Point mutations in a minibinder against a Chryseobacterium IPExxxVDY family protein

The starting design is a helical minibinder of 75 residues that sits against its target, an IPExxxVDY family protein from Chryseobacterium, mainly through helix 4. All structures and binding effects described here are computed, and none is measured.

Target sequence: MEDFYLSKKLDNDQIINTLSEVFSDLTVFYCDLNNDQPEKLNLDNPNHIIFNTQEDFGIQEFSFVISIYRTPDTYHEQRQLYLGKIFSDKYKIRTLVPFTKPDEPNEPYYDIVFENGKTYLTDDSDIDFSNKTGVIKILKEYDLPVIKFDEKAEFIDH

Starting design: GELKPSSKAVLNRVHQKGAKDDLEEMVERTEELLETLSLSDVKERIKKALMEEYGVEEPFANRIAVRLVMLLRFD

Folding the sequences together gives this model.
């Protein structure tokens, strides 16, 4: 399961098209808890993945959330980073991805922001999620390892 | 910051691991409720339990509850 945040709302068709391009061996469905599941969704088919969205989450700069389910059970953090960069590059928007720094595994306040082909380590400790106040603090440009996934969303080891 | 470390840590564990074992009590409760209630009603009950029993702030409690229902129903 992956979660990442966008600076701008996208339509469900844009998200479907992007996820289908990136994971071309998967079939992508939109699923909202308030509606019936899609007719063609088959829970016995491991190639069927689902997403939902949330607007107005408590990070004002990054208030649109995409959540993806039924992806492979491993490398969820890396898959979030991979998708965050792809969406930022494709739509020319900022994306924010929850991030655990390798040398600070218990520090909960780091995020990666992708913007304009660049990668930033950021801090969200000033955010008041309940009142939707505070700003994301850019700490530095950050060097991420190369992260790649195949057409079934499986991690490609280099 | 205003976000408590415990609230972000709970969110990060559920989001990043994809493993249901870290939330065994909430998983069992969610499974039981899914037998008799709509997805939306289960989500609301689990959200309230996260807020009242674990001190999770509402925005994160809501997202964790949505996540639990989606994982158990569709995964």
């Amino acid at each position: 399961m992956e979660d990442f945040y966008l600076s701008k709302k996208l339509d469900n068709d844009q998200i479907i098209n992007t996820l289908s391009e990136v994971f071309s061996d998967l079939t992508v469905f939109y699923c909202d808890l308030n509606n019936d599941q899609p007719e063609k969704l088959n829970l016995d088919n491991p190639n069927h993945i689902i997403f939902n969205t949330q607007e107005d989450f408590g990070i004002q700069e990054f208030s649109f959330v995409i959540s993806i389910y039924r992806t492979p059970d491993t490398y969820h953090e890396q898959r979030q980073l991979y998708l965050g960069k792809i969406f930022s590059d494709k739509y020319k928007i900022r994306t924010l991805v929850p991030f655990t720094k390798p040398d600070e595994p218990n520090e909960p306040y780091y995020d990666i922001v992708f913007e304009n082909g660049k990668t930033y380590l950021t801090d969200d400790s000033d955010i008041d999620f309940s009142n939707k106040t505070g700003v994301i603090k850019i700490l530095k440009e950050y060097d991420l390892p190369v992260i790649k996934f195949d057409e079934k969303a499986e991690f490609i080891d280099h | 910051g205003e976000l408590k470390p415990s609230s972000k840590a709970v969110l990060n564990r559920v989001h990043q691991k994809g493993a249901k074992d870290d939330l065994e009590e909430m998983v069992e409760r969610t499974e039981e409720l899914l037998e008799t209630l709509s997805l939306s009603d289960v989500k609301e009950r689990i959200k309230k339990a996260l807020m009242e029993e674990y001190g999770v702030e509402e925005p994160f409690a809501n997202r964790i509850a949505v996540r639990l229902v989606m994982l158990l129903r569709f995964d």

At one end of binder helix 4, P59 and F60 rest against target F57, and R63 forms a salt bridge with target D3. Further along, binder R67 and L71 meet target M1 and Y69, while binder M70 and F74 cover a largely nonpolar patch around target C31 and I50. Target L33 is held between helices 3 and 4. Each mutation is in the binder, and each mutant is compared with the reference, the best design so far.

1. P5I replaces a helix 1 proline that has no steady contact with the target. The mutant ranks about level with the starting design. The isoleucine finds no lasting partner either, and although the binder shifts its pose, no advantage follows.

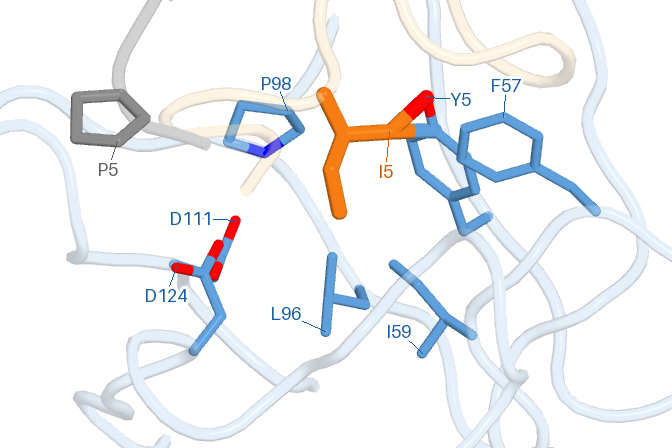
P5I, with the old binder laid onto the new pose, shows the old side chain in gray, the new one in orange and target residues, including Y5, F57 and P98, in blue. Each close-up shows one of several predicted models, with close polar atoms joined by dashes; only those that persist from model to model count as bonds in the text.

2. V66F enlarges a helix 4 valine that lies against target L33. Predicted affinity is essentially unchanged. The ring reaches target N52 as well as L33, but the pose moves and binder M70 loses target I50, so gain and loss may cancel.

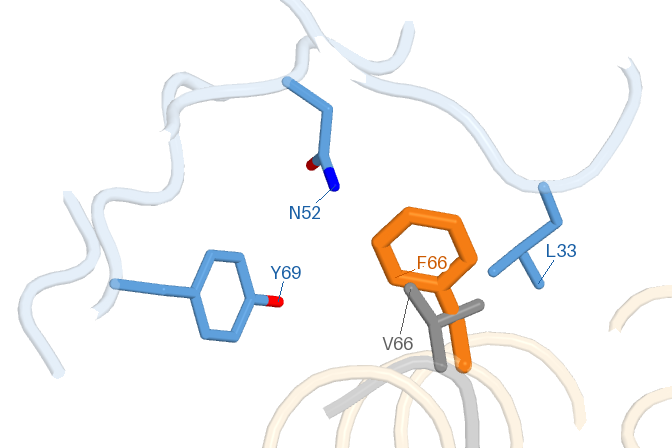
V66F is shown with target L33, N52 and Y69.

3. R67I changes the helix 4 arginine that lies across target M1 and Y69. Predicted affinity is far higher, and this mutant becomes the reference. The isoleucine keeps only the M1 contact, while binder D75 comes to rest against target R70. The arginine had no salt bridge to offset the cost of shielding its charge from water, so a compact hydrocarbon is probably a better neighbor for the methionine.

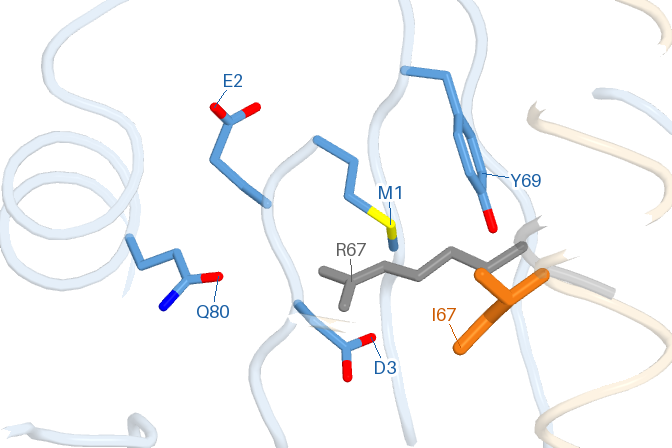
R67I is shown with target M1, E2, D3, Y69 and Q80.

4. L39P puts proline in helix 3, where the leucine touches target L33 and D36. The ranking hardly moves. Proline retains L33 alone. Elsewhere, binder S6 gains hydrogen bonds to target M1 and D73, while binder R63 and R73 lose theirs to target S67 and Q37, which may amount to an even trade.

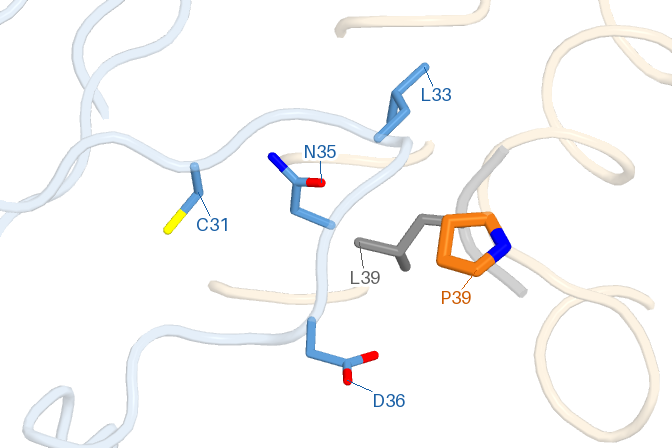
L39P appears beside target C31, L33, N35 and D36.

5. D21V removes the charge from a loop residue with no persistent target contact. Predicted affinity stays about the same. The valine also makes none, which probably explains the indifference, although binder M70 loses touch with target C31.

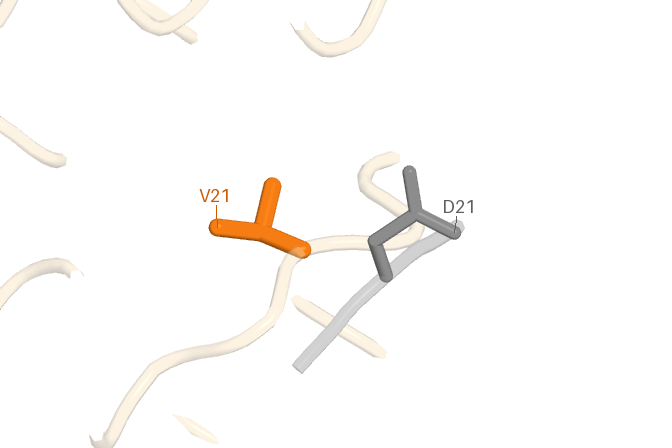
D21V is shown with no target residue near enough to draw.

6. I67Y exchanges the isoleucine next to target M1 for an aromatic side chain. This mutant ranks lower, so I67 stays. Tyrosine keeps M1 and hydrogen bonds to target D3, but helix 1 gives up contacts present in the reference: binder S6 with target H76, binder V10 with target D3, and binder R13 with the backbone of target P108. The ring may crowd that helix away. Taken with the arginine, this suggests the site prefers a compact nonpolar residue.

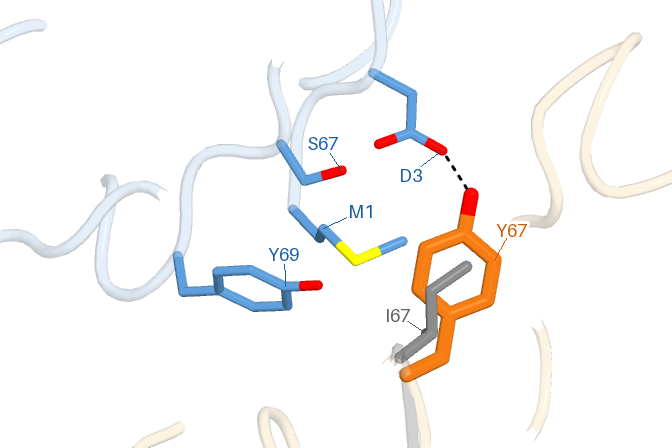
I67Y is shown among target M1, D3, S67 and Y69.

7. S6Q lengthens a helix 1 serine that touches and hydrogen bonds to target H76. There is no clear change in predicted affinity. Glutamine stays against H76 without the hydrogen bond, and binder R13 loses its salt bridge to target D111. A new contact between binder P59 and target S130 may partly compensate.

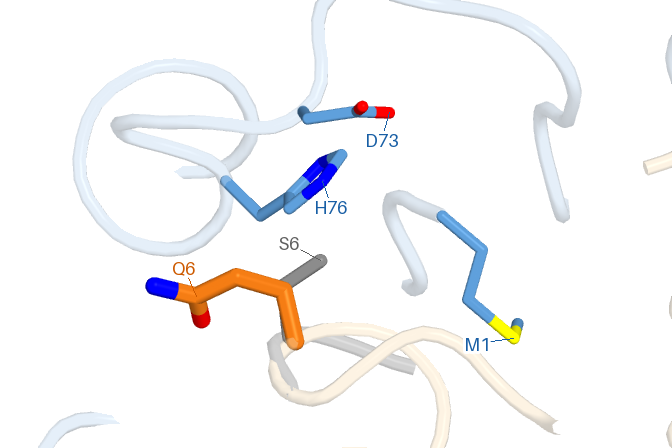
S6Q appears with target M1, D73 and H76.

8. D75Q neutralizes the side chain of the binder's last residue, which leans on target R70. The mutant ranks alongside the reference. Glutamine only grazes target Y69 and R70, suggesting that the acidic side chain contributes little despite the nearby arginine.

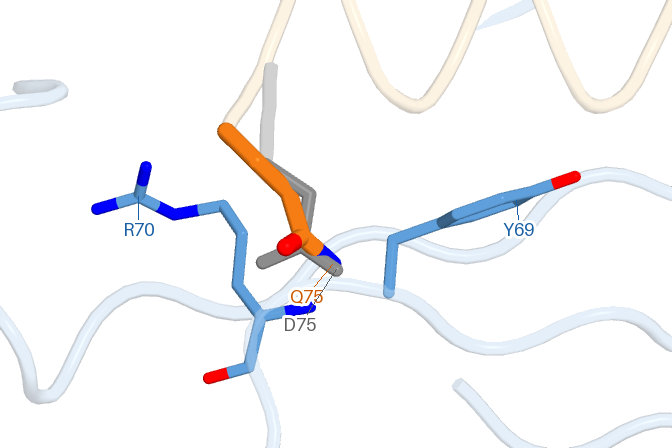
D75Q is shown next to target Y69 and R70.

9. L71S swaps a helix 4 leucine in contact with target M1 and Y69 for a small polar residue. It ranks higher, making R67I+L71S the reference. The serine scarcely reaches either partner, and binder R63 loses its hydrogen bond to target S67. However, binder S6 now hydrogen bonds to the backbone of target M1, and binder D75 meets target Y69 and bonds to the backbone of target R70. Less bulk here plausibly lets the neighboring parts of the binder settle onto the target.

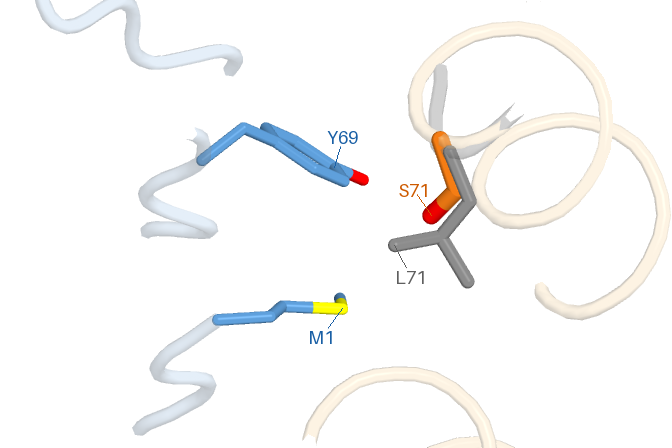
L71S is shown with target M1 and Y69.

10. S40A removes the hydroxyl from a helix 3 serine at the fringe of target L33 and N34. Predicted affinity holds steady. Alanine makes the same glancing contact, so the hydroxyl appears dispensable.

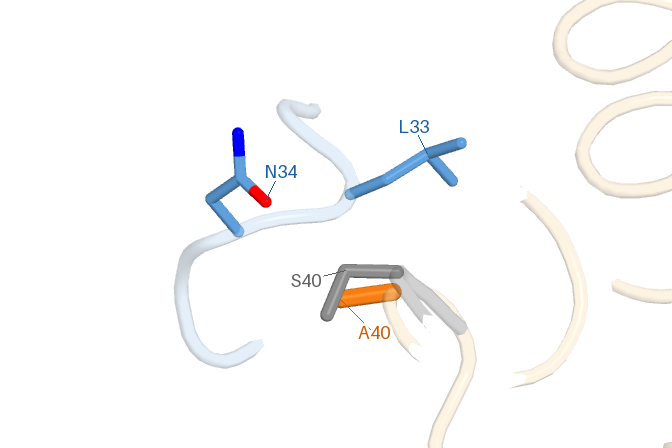
S40A appears beside target L33 and N34.

11. R13W replaces a helix 1 arginine that lies against target P98 and P108, hydrogen bonds to the backbone of target F99, P108 and Y110, and pairs with target D111. Predicted affinity is lower. Tryptophan has no stable contact, and the pose changes: binder S7 and K8 pick up partners, while binder S6 loses target H76 and binder V10 loses target M1 and D3. An indole probably cannot replace a charged group that serves backbone carbonyls and a carboxylate at once.

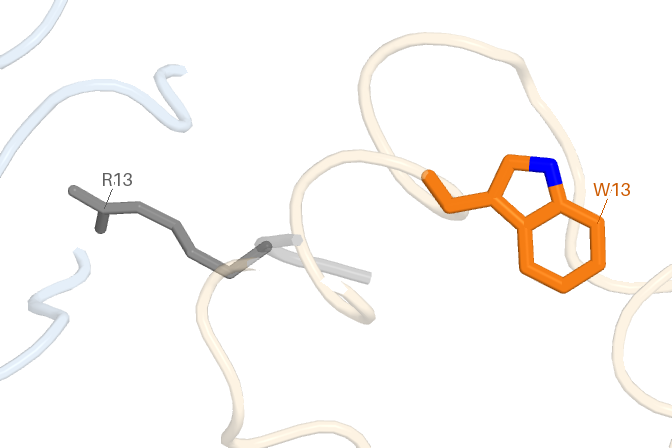
R13W is shown with the old binder laid onto the new pose and no target residue close enough to draw.

12. S7K introduces a long, positive side chain where a helix 1 serine brushes target M1. The mutant ranks lower than the reference. Lysine finds no steady partner. Contacts rearrange elsewhere, with gains at binder S6 and P59, while binder K17 loses target F129 and binder V66 loses target L33. These mixed changes do not clearly explain the result.

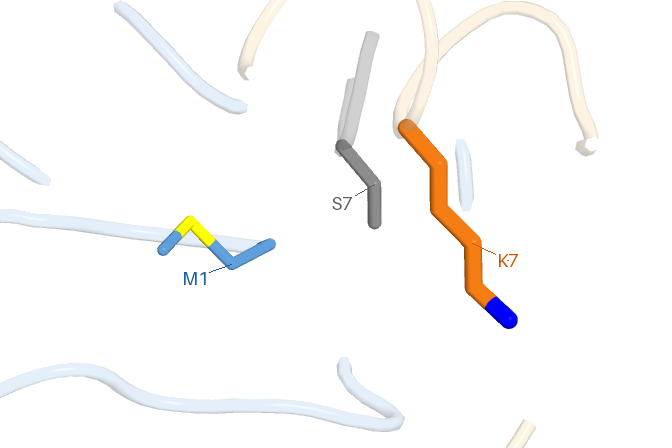
S7K is shown with target M1.

13. S6K alters a serine that, in this reference, touches target H76 and hydrogen bonds to target D73 and the backbone of target M1. The result is a lower predicted affinity. Lysine lies against M1 and H76 but makes none of those hydrogen bonds. Binder D75 also loses target R70, though binder R63 regains its bond to target S67. Since glutamine is tolerated on the earlier reference, length or lost hydrogen bonding alone seems an incomplete explanation, and an unpaired positive charge may add to the cost.

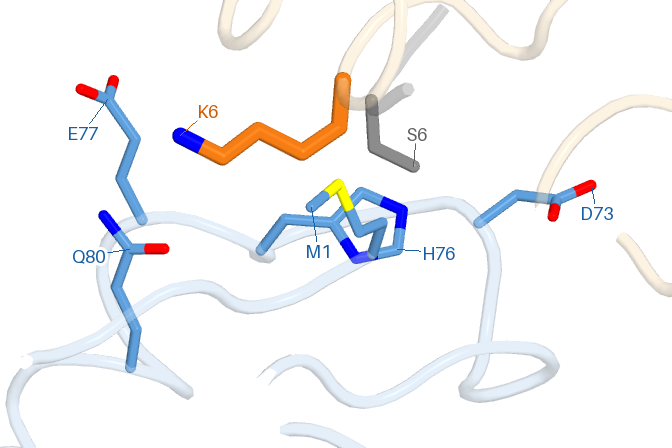
S6K appears among target M1, D73, H76, E77 and Q80.

14. V66N places an amide where the valine contacts target L33. The rank is about the same. Asparagine trades that nonpolar contact for a hydrogen bond to target N52, apparently of similar worth.

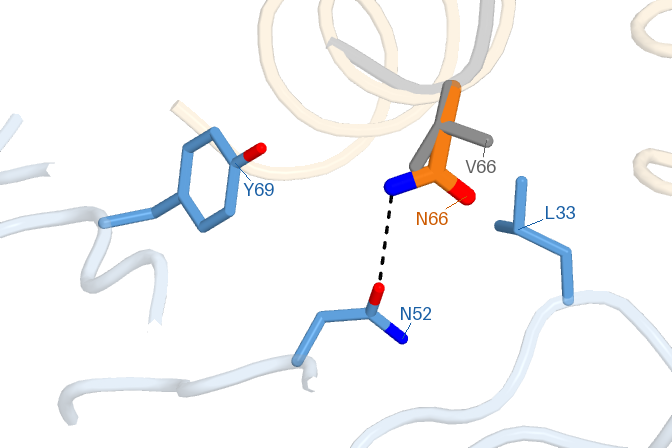
V66N is shown with target L33, N52 and Y69.

15. V14F enlarges a helix 1 valine that only just reaches target D3. Predicted affinity is higher, and V14F+R67I+L71S becomes the reference. The ring itself only skims target D3 and Y5. Elsewhere, binder K17 hydrogen bonds to the backbone of target P108, binder L39 meets target D36, and binder S40 forms a main-chain hydrogen bond with target L33, although binder V69 loses L33. The benefit may therefore be indirect, arising from how the helices sit.

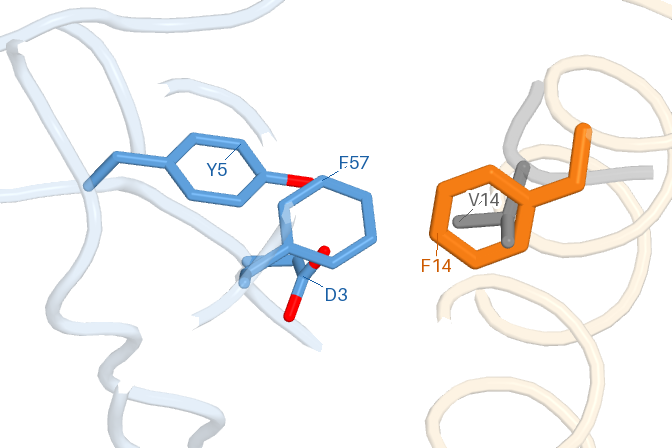
V14F appears with target D3, Y5 and F57.

16. E57A trims a loop glutamate that hydrogen bonds to target S130 and lies near the like charge of target D128. Mutant and reference rank about equally. Alanine still touches S130, and relief from repulsion may balance the lost hydrogen bond.

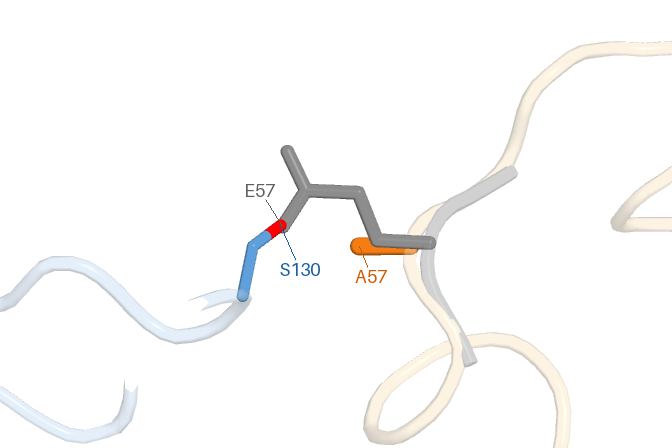
E57A is shown beside target S130.

17. V66N is made again, now on the reference carrying F14, where the valine touches target L33 and Q54. Predicted affinity is little changed. Asparagine keeps Q54 and again exchanges L33 for a hydrogen bond to target N52. The position seems to straddle nonpolar and polar surface, which would also fit its tolerance of phenylalanine.

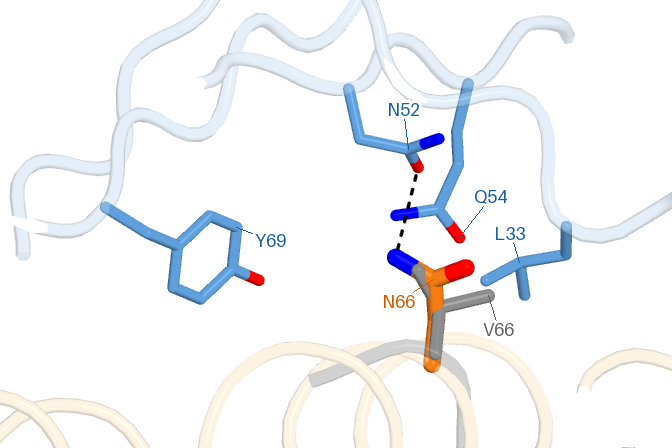
V66N is shown with target L33, N52, Q54 and Y69.

The best design overall is V14F+R67I+L71S. Its predicted affinity is far higher than that of the starting design, and its interface is modelled with confidence.

Final design: GELKPSSKAVLNRFHQKGAKDDLEEMVERTEELLETLSLSDVKERIKKALMEEYGVEEPFANRIAVILVMSLRFD

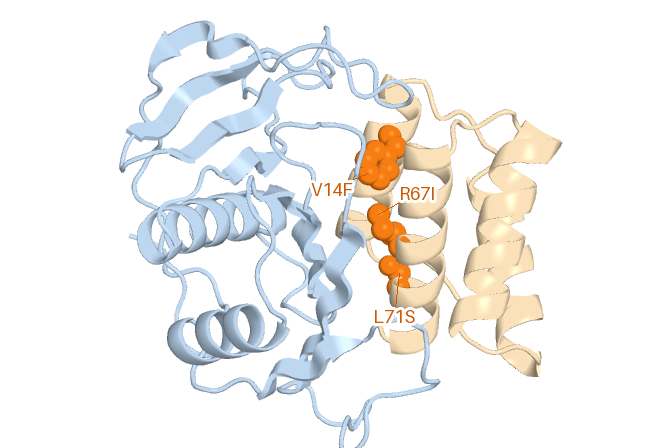
The whole final complex shows the target in pale blue and the binder in pale orange, with the side chains of V14F+R67I+L71S as orange spheres.

The predictions favor a binder that engages this target with both helix 4 and helix 1. In the modelled core, binder M70 and F74 lay large nonpolar side chains over target C31 and I50, binder P59 and F60 cover target F57, and helix 3 flanks target L33. Binder R63 and R73 add polar links to target D3 and Q37. These helix 4 residues are not varied, so their roles rest on contacts alone.

Among the varied binder positions, the predictions most strongly favor a compact hydrophobic residue at 67, beside target M1. They also favor a small serine at 71, phenylalanine over valine at 14, and arginine at 13, facing target D111 and the nearby backbone. Position 6 accepts a neutral polar residue, and positions 5, 21, 39, 40, 57, 66 and 75 tolerate the substitutions tried. The choices to avoid, each with lower predicted affinity, are tyrosine at 67, tryptophan at 13, and lysine at 6 or 7.